# Antibody substitutions at the surface of a luciferase domain-containing protein

The target is a luciferase domain-containing protein from Actinomycetes.

Target sequence: MLNLPRREGAAPRVFGPAPHGQGSQISPIMIQEELWERMRALPYVYMAPTLVSVPHARALFLPEGIGTGPAAAFQRGREWGHIHPHHDGSLHVTLPPEAEAEVIAAGWGVHHPVQDVTLVYGPRNSEELETVWQIVQTSYRYAIGAK

Starting antibody Fv, with heavy (HC) and light (LC) chains each numbered sequentially: VH: EVQLVESGGGLVQPGGSLRLSCAASGFIFSFRWMNWVRQAPGKGLEWVGEIEYDKKGYTTHYAESVKGRFTISRDDSKNSLYLQMNSLKTEDTAVYYCARDGWVYSPSSGPYITMYPWGQGTTVTVSS VL: DIVMTQTPLSLSVTPGQPASISCKSSQSLQLVPGITELNWVLQKPGQSPQRLIYEVSNRASGVPDRFSGSGSGTDFTLKISRVEAEDVGVYYCMQRRGNPTFGQGTKLEIK

Folding the sequences together gives this model.
């Protein structure tokens, strides 16, 4: 159990499913970039054009042979997560079922209506950044196969 | 409260078969990877194998010592984990535990997975 | 499989004194920088195993701060700063870098 704090306020507007993303309560640009800097600094993670999202999404991959995560931890090929463009700022990540259930129950995201990924709302401030970072680390550890 | 209860242990001759069960309660069983671990008399712990939850099929992995002879399965509708043991050998004599994997958050170290809790065990004796 | 070697296999300690247990792996347990898959498990007399330390140095919930873990690569140590009667049992190191394997166990007894 991750024991996520409850997200304050009403849920943001979610549009989709094609494209699927966040349409209100948009993460401030400086907060989005701090999250991105943490994400791209994760060990062995590299950037490449997304295989599943809009052209300006920033996608994160793990090299072949790095990590022992299950196929379900990847969206397509070696892409495990991405952040949407600045006007959106939400994420799609893969999560184990228990972790996704906690993310949804605590109000931090929704399941994608078609694909087996979680939409995670962009953080609005530094406190929410830490919670969203916890969710991202869970997705990364799932993909790397940490046990 | 979270509980894991193993059953099905007993005395069996070499070359025989036995099926162990683990009944789970107090948590969402279908969300969790499950493990079998054994402990031979007077010896240490030995991991037997694991089974994931059904996200893309129930993937299993086994220790080399049991691969090809043991099969792990689960029935999420009955909250039950199984270990089918075939071609049993005297070195398979042990107490068999089931153990749950799960995600935990620590404020000091972040998210991690841990093998907790463990059942009370069921004894398998392989002897002629 | 990764072989885990514990020393000593048996330890008898006067209450209040420190204890130290060594664990060596046949290959590095680092999965990636910052994640090393070495855990410690305690089996108290007549009980099922229980979690103690994860990822080298992190105490599981409810574990007293007199327990500490350290190490890297292939060499790891569990320390108990002041042994108490409730600490008796068998301590196992366990790796999850590959298929899980355990050390032989270290039996801790009170003198």

The complexes described here are computer models, and every binding outcome is a prediction rather than a measurement.

## HC CDR3 and LC CDR1

Problem 1. Does changing HC tyrosine 105 to glutamine sacrifice predicted binding strength?

Solution. Yes, a great deal of predicted strength is sacrificed. HC Tyr105, in CDR3, rests against target Leu2 and Gln134 and shares a backbone hydrogen bond with target Met1. Glutamine keeps the packing partners but loses that bond, suggesting that the ring helps position the loop. The starting design remains the parent, the best design so far and the basis for the next round.

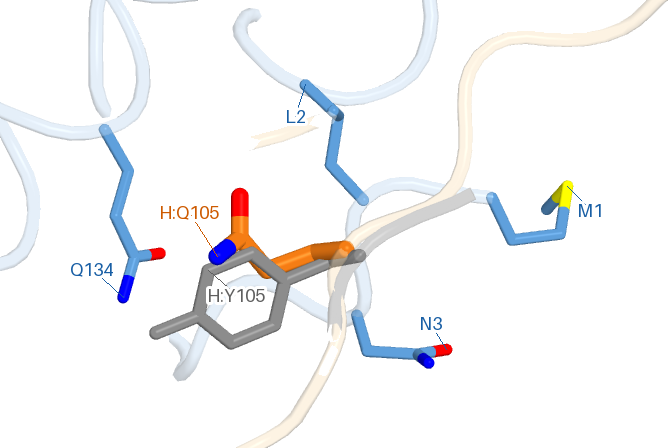
HC tyrosine 105 (gray) to glutamine (orange), with target Met1, Leu2, Asn3 and Gln134 in blue. The close-ups each come from a single predicted structure, whose polar contacts are dashed; the description keeps to bonds found in a majority of the models.

Problem 2. Estimate whether changing LC proline 33 to aspartate improves, impairs, or maintains binding.

Solution. It likely impairs binding severely. LC Pro33, in CDR1, lies against target Pro43 and Tyr44. The variant cannot be placed reliably, so its contacts are unknown. Proline may supply both loop rigidity and a nonpolar face for these rings, and it stays in the parent.

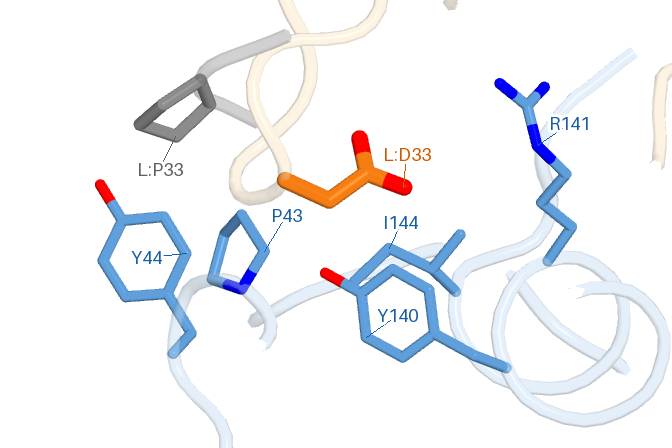
LC proline 33 to aspartate, overlaid on the parent's pose near target Pro43 and Tyr44.

## Around target Lys147 and Asp116

Problem 3. Does changing HC glutamate 52 to tyrosine make the antibody a weaker predicted binder?

Solution. Yes, it is predicted to be much weaker, and glutamate stays. Neither residue makes a consistent target contact from this CDR2 position. Elsewhere, HC Phe31 loses target Glu98 and Ala101, and HC Lys55 loses its salt bridge to target Asp116. The bulky ring may act indirectly by displacing neighboring loops.

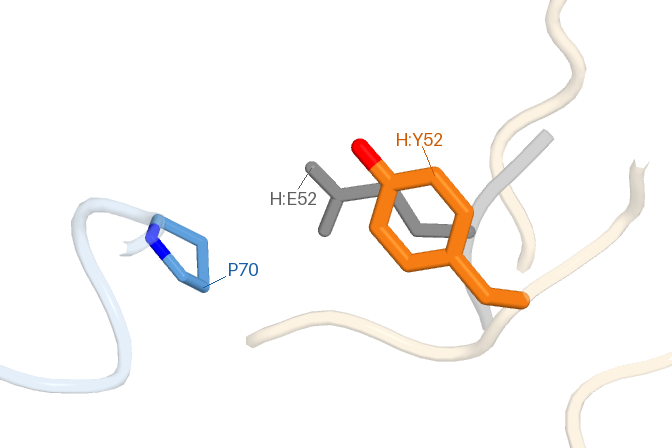
HC glutamate 52 to tyrosine, shown with target Pro70.

Problem 4. Is predicted binding strength sacrificed by changing HC tryptophan 33 to aspartate?

Solution. No, predicted strength improves. HC Trp33, in CDR1, leans on target Lys147, which aspartate only grazes. HC Glu52 now forms a salt bridge with that lysine, although the positive HC Lys56 also comes near it and HC Phe31 loses target Ala101. A smaller, acidic neighbor plausibly suits the lysine better. This variant becomes the parent.

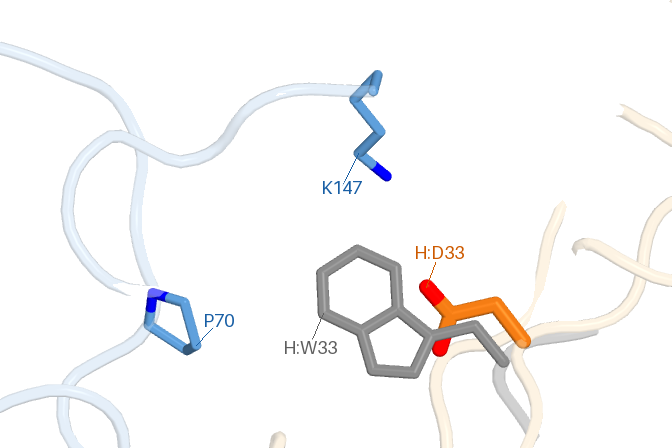
HC tryptophan 33 to aspartate, with target Pro70 and Lys147.

Problem 5. Estimate whether binding is improved, impaired, or maintained by changing LC glutamate 37 to tyrosine.

Solution. It is likely much impaired. LC Glu37, in CDR1, touches target Ala146 and Lys147 and hydrogen-bonds to the lysine's backbone. Tyrosine retains only the alanine contact, and the HC Glu52 salt bridge also disappears. Added packing by HC Trp103 and HC Ile113 apparently cannot replace these polar bonds. The parent is unchanged.

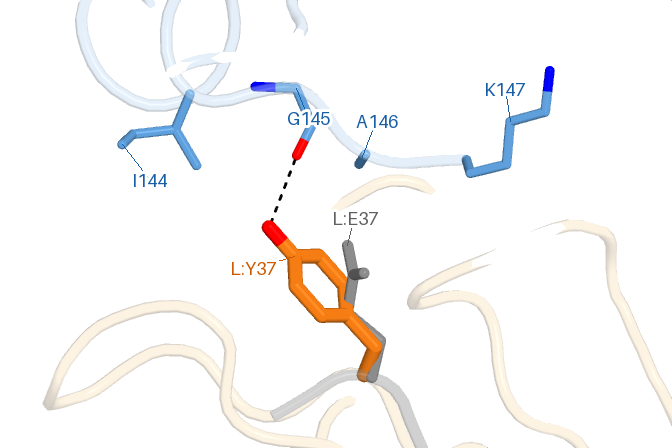
LC glutamate 37 to tyrosine, beside target Ile144 through Lys147.

Problem 6. Does changing HC glutamate 50 to aspartate give a weaker predicted binder?

Solution. No, predicted binding is about the same. HC Glu50, in CDR2, forms a salt bridge with target Lys147, while the shorter aspartate has no stable contact. The HC Glu52 bridge goes too, but HC Lys56 and LC Arg96 no longer sit close to that lysine. Reduced repulsion may offset the lost attraction. The parent keeps glutamate.

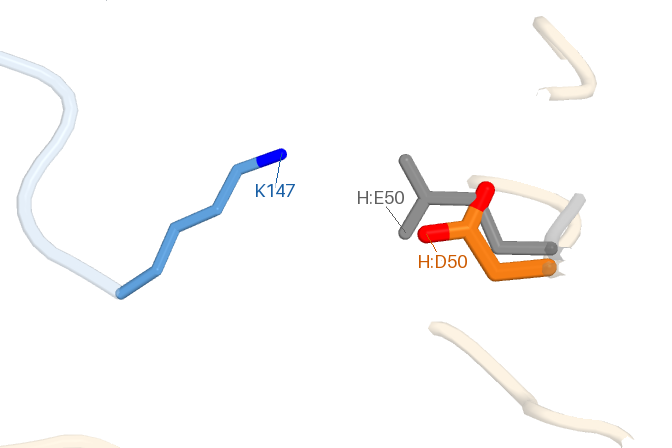
HC glutamate 50 to aspartate, with target Lys147.

Problem 7. Does changing HC lysine 55 to leucine sacrifice computed binding strength?

Solution. Yes, computed strength falls sharply. HC Lys55, in CDR2, lies along target Ala72 and Pro97 and pairs its charge with target Asp116. Leucine keeps only the proline contact, and HC Glu52 loses its bridge to target Lys147. Lysine's reach and charged tip both seem useful here, and it is retained.

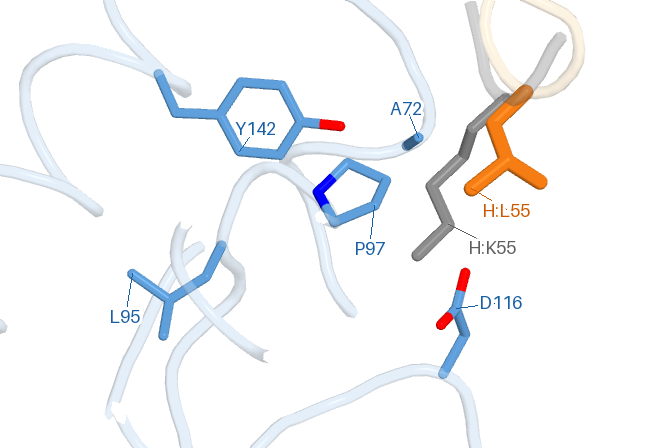
HC lysine 55 to leucine, among target Ala72, Pro97 and Asp116.

## The target's N-terminus and the Arg141 helix

Problem 8. Estimate whether changing HC valine 104 to aspartate improves, impairs, or maintains binding.

Solution. It likely improves binding, and the substitution joins the parent. HC Val104, in CDR3, only brushes target Met1, and aspartate makes similarly faint contact with target Met1 and Leu2. Elsewhere, HC Lys56 is no longer near the like charge of target Lys147. These small differences do not clearly explain the gain.

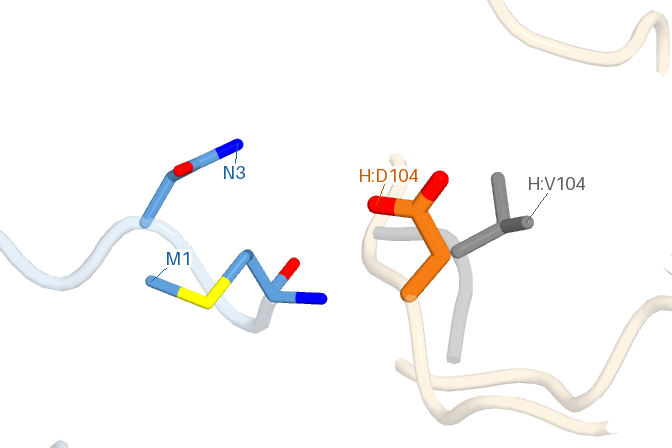
HC valine 104 to aspartate, near target Met1 and Asn3.

Problem 9. Is the antibody expected to be a weaker binder after changing LC leucine 31 to tryptophan?

Solution. Yes, far weaker binding is expected. LC Leu31, in CDR1, fits against the nonpolar target Ile144 and Ala146. The tryptophan variant has no dependable modeled arrangement, so crowding by its larger ring is only a possible explanation. Leucine stays.

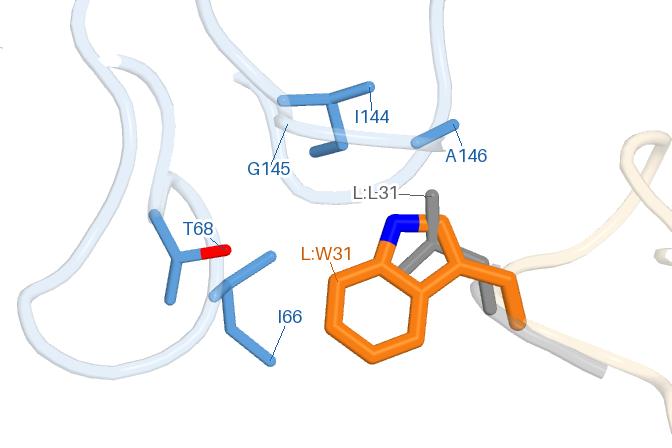
LC leucine 31 to tryptophan, with target Ile144, Gly145 and Ala146.

Problem 10. Does changing LC glutamate 55 to isoleucine sacrifice predicted binding strength?

Solution. Yes, the predicted loss is large. LC Glu55, in CDR2, makes a salt bridge with target Arg141. The variant's placement is too uncertain to assign contacts, but isoleucine cannot pair with a charge and probably leaves the arginine poorly compensated. The parent stands.

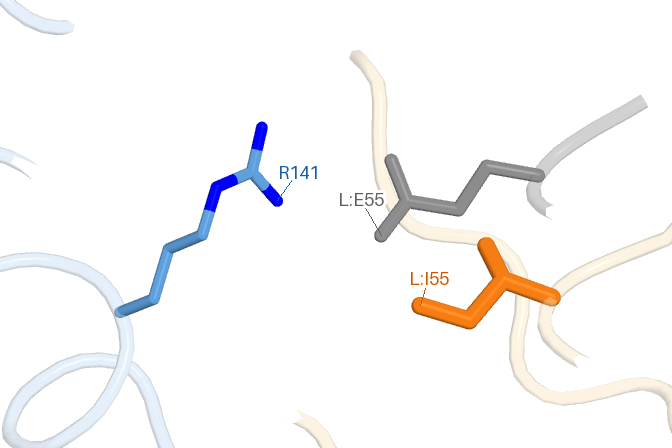
LC glutamate 55 to isoleucine, with target Arg141.

Problem 11. Estimate whether changing HC aspartate 104 to glycine improves, impairs, or maintains binding.

Solution. It likely maintains binding. Both residues merely skim target Met1 and Leu2. Since glycine does about as well without a side chain, the gain in round 8 may owe more to removing the branched, nonpolar valine than to adding a charge. Aspartate is carried forward.

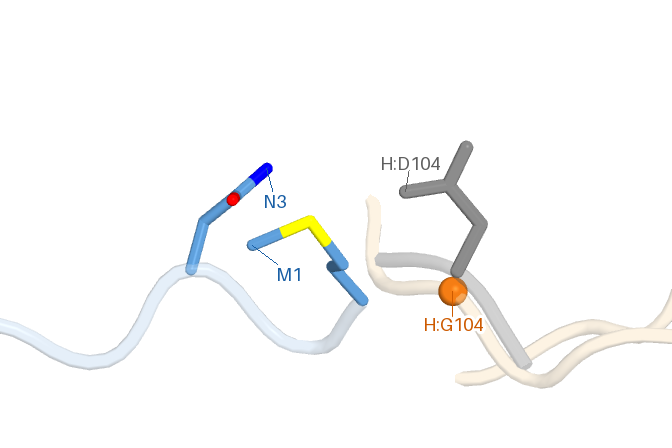
HC aspartate 104 to glycine, near target Met1 and Asn3.

Problem 12. Does changing HC proline 111 to leucine make a weaker binder in the model?

Solution. Yes, modeled binding is much weaker. HC Pro111, in CDR3, sits against target Gln137 and Thr138, with its backbone hydrogen-bonded to target Arg141. Leucine keeps the bond but trades target Gln137 for Leu2. HC Trp103 shifts from target Arg141 to Ala99, and HC Lys55 leaves target Ala72 and Pro97. Proline, which stays, probably holds a loop shape that other contacts depend on.

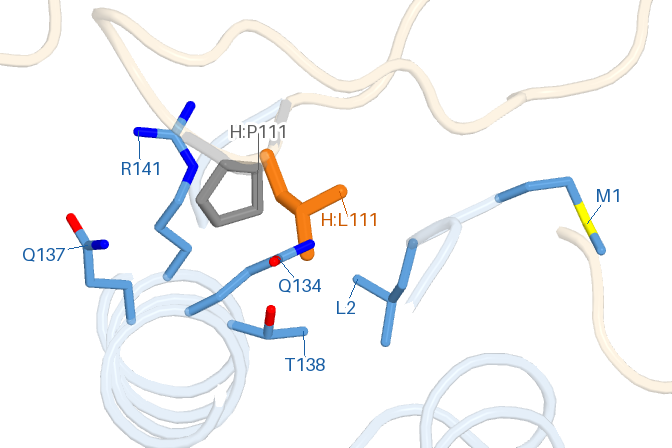
HC proline 111 to leucine, with target Leu2, Gln137, Thr138 and Arg141.

## Target Glu98 and the C-terminus

Problem 13. Does changing HC arginine 32 to phenylalanine sacrifice predicted binding strength?

Solution. No, predicted strength improves, making this the new parent. HC Arg32, in CDR1, both touches target Glu98 and forms a salt bridge with it. Phenylalanine keeps only the packing, and HC Lys55 loses target Pro97, so the contacts alone do not explain the gain. Perhaps the bridge does little to repay the cost of immobilizing arginine and stripping away its water.

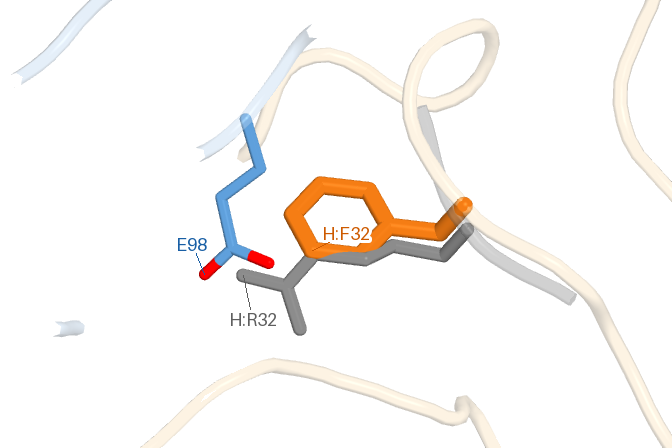
HC arginine 32 to phenylalanine, beside target Glu98.

Problem 14. Estimate whether binding is improved, impaired, or maintained by changing HC tryptophan 103 to leucine.

Solution. It is likely impaired by a wide margin. HC Trp103, in CDR3, spans target Pro96, Glu98, Thr138 and Arg141, and its backbone hydrogen-bonds to target Met1 and Glu98. Leucine reaches only target Ala99, although HC Tyr105 picks up a backbone bond to target Met1. The smaller side chain seems unable to span this surface, and tryptophan stays.

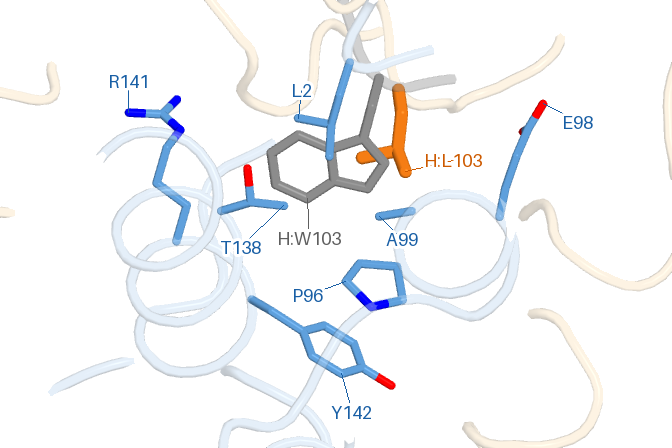
HC tryptophan 103 to leucine, among target Pro96, Glu98, Ala99, Thr138 and Arg141.

Problem 15. Does changing LC glutamate 37 to aspartate make the antibody a weaker predicted binder?

Solution. Yes, it is predicted to be far weaker. LC Glu37 lies against target Lys147 and hydrogen-bonds to its backbone. Aspartate hardly reaches that residue, though LC Pro33 gains contact with target Tyr44. Together with round 5, this suggests that the position needs an acidic group at glutamate's length. The substitution is not kept.

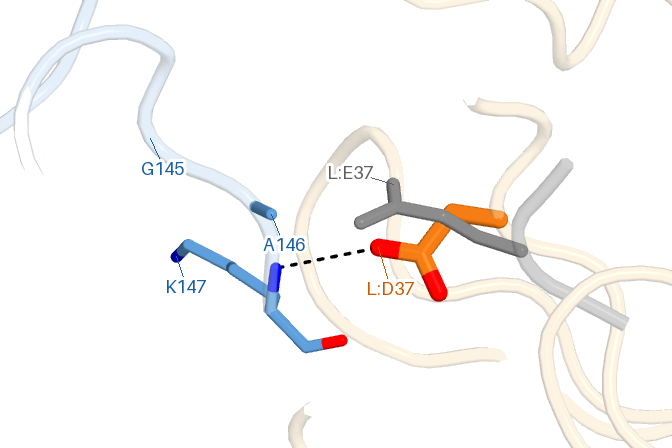
LC glutamate 37 to aspartate, with target Gly145, Ala146 and Lys147.

## The whole interface

The best design is the parent from round 13, which combines HC tryptophan 33 to aspartate, HC valine 104 to aspartate and HC arginine 32 to phenylalanine. Its interface is modeled with confidence, and its predicted binding is far better than that of the starting design.

Final sequence: VH: EVQLVESGGGLVQPGGSLRLSCAASGFIFSFFDMNWVRQAPGKGLEWVGEIEYDKKGYTTHYAESVKGRFTISRDDSKNSLYLQMNSLKTEDTAVYYCARDGWDYSPSSGPYITMYPWGQGTTVTVSS VL: DIVMTQTPLSLSVTPGQPASISCKSSQSLQLVPGITELNWVLQKPGQSPQRLIYEVSNRASGVPDRFSGSGSGTDFTLKISRVEAEDVGVYYCMQRRGNPTFGQGTKLEIK

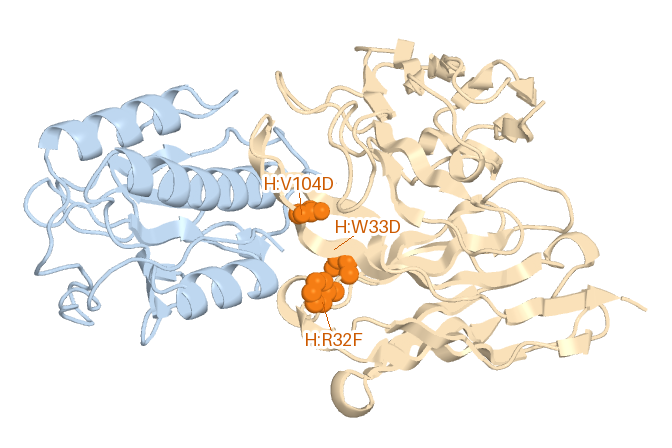
The final complex, with the target pale blue, the antibody pale orange and the side chains that differ from the start as orange spheres.

The predictions favor an HC CDR3 built on rings: Trp103 spanning the target's Pro96 and Arg141 regions, Tyr105 by the target's N-terminus, and Pro111 against its helix. They also favor compact, nonpolar LC Leu31 and LC Pro33 against target Ile144 and Pro43, respectively.

Among charged residues, they favor HC Lys55 for target Asp116, LC Glu55 for target Arg141, and LC Glu37 for the backbone of target Lys147. Some salt bridges appear dispensable, since HC position 50 accepts either acid and HC position 32 does better with phenylalanine than arginine. Where contact is light, the preferred side chains are small, with aspartate at HC position 33 and aspartate or glycine at HC position 104.

The predictions argue against bulky aromatics at HC positions 33 and 52 or LC positions 31 and 37. They also disfavor replacing either contact proline, shortening LC Glu37, or giving target Asp116 or Arg141 a nonpolar partner in place of a charged one.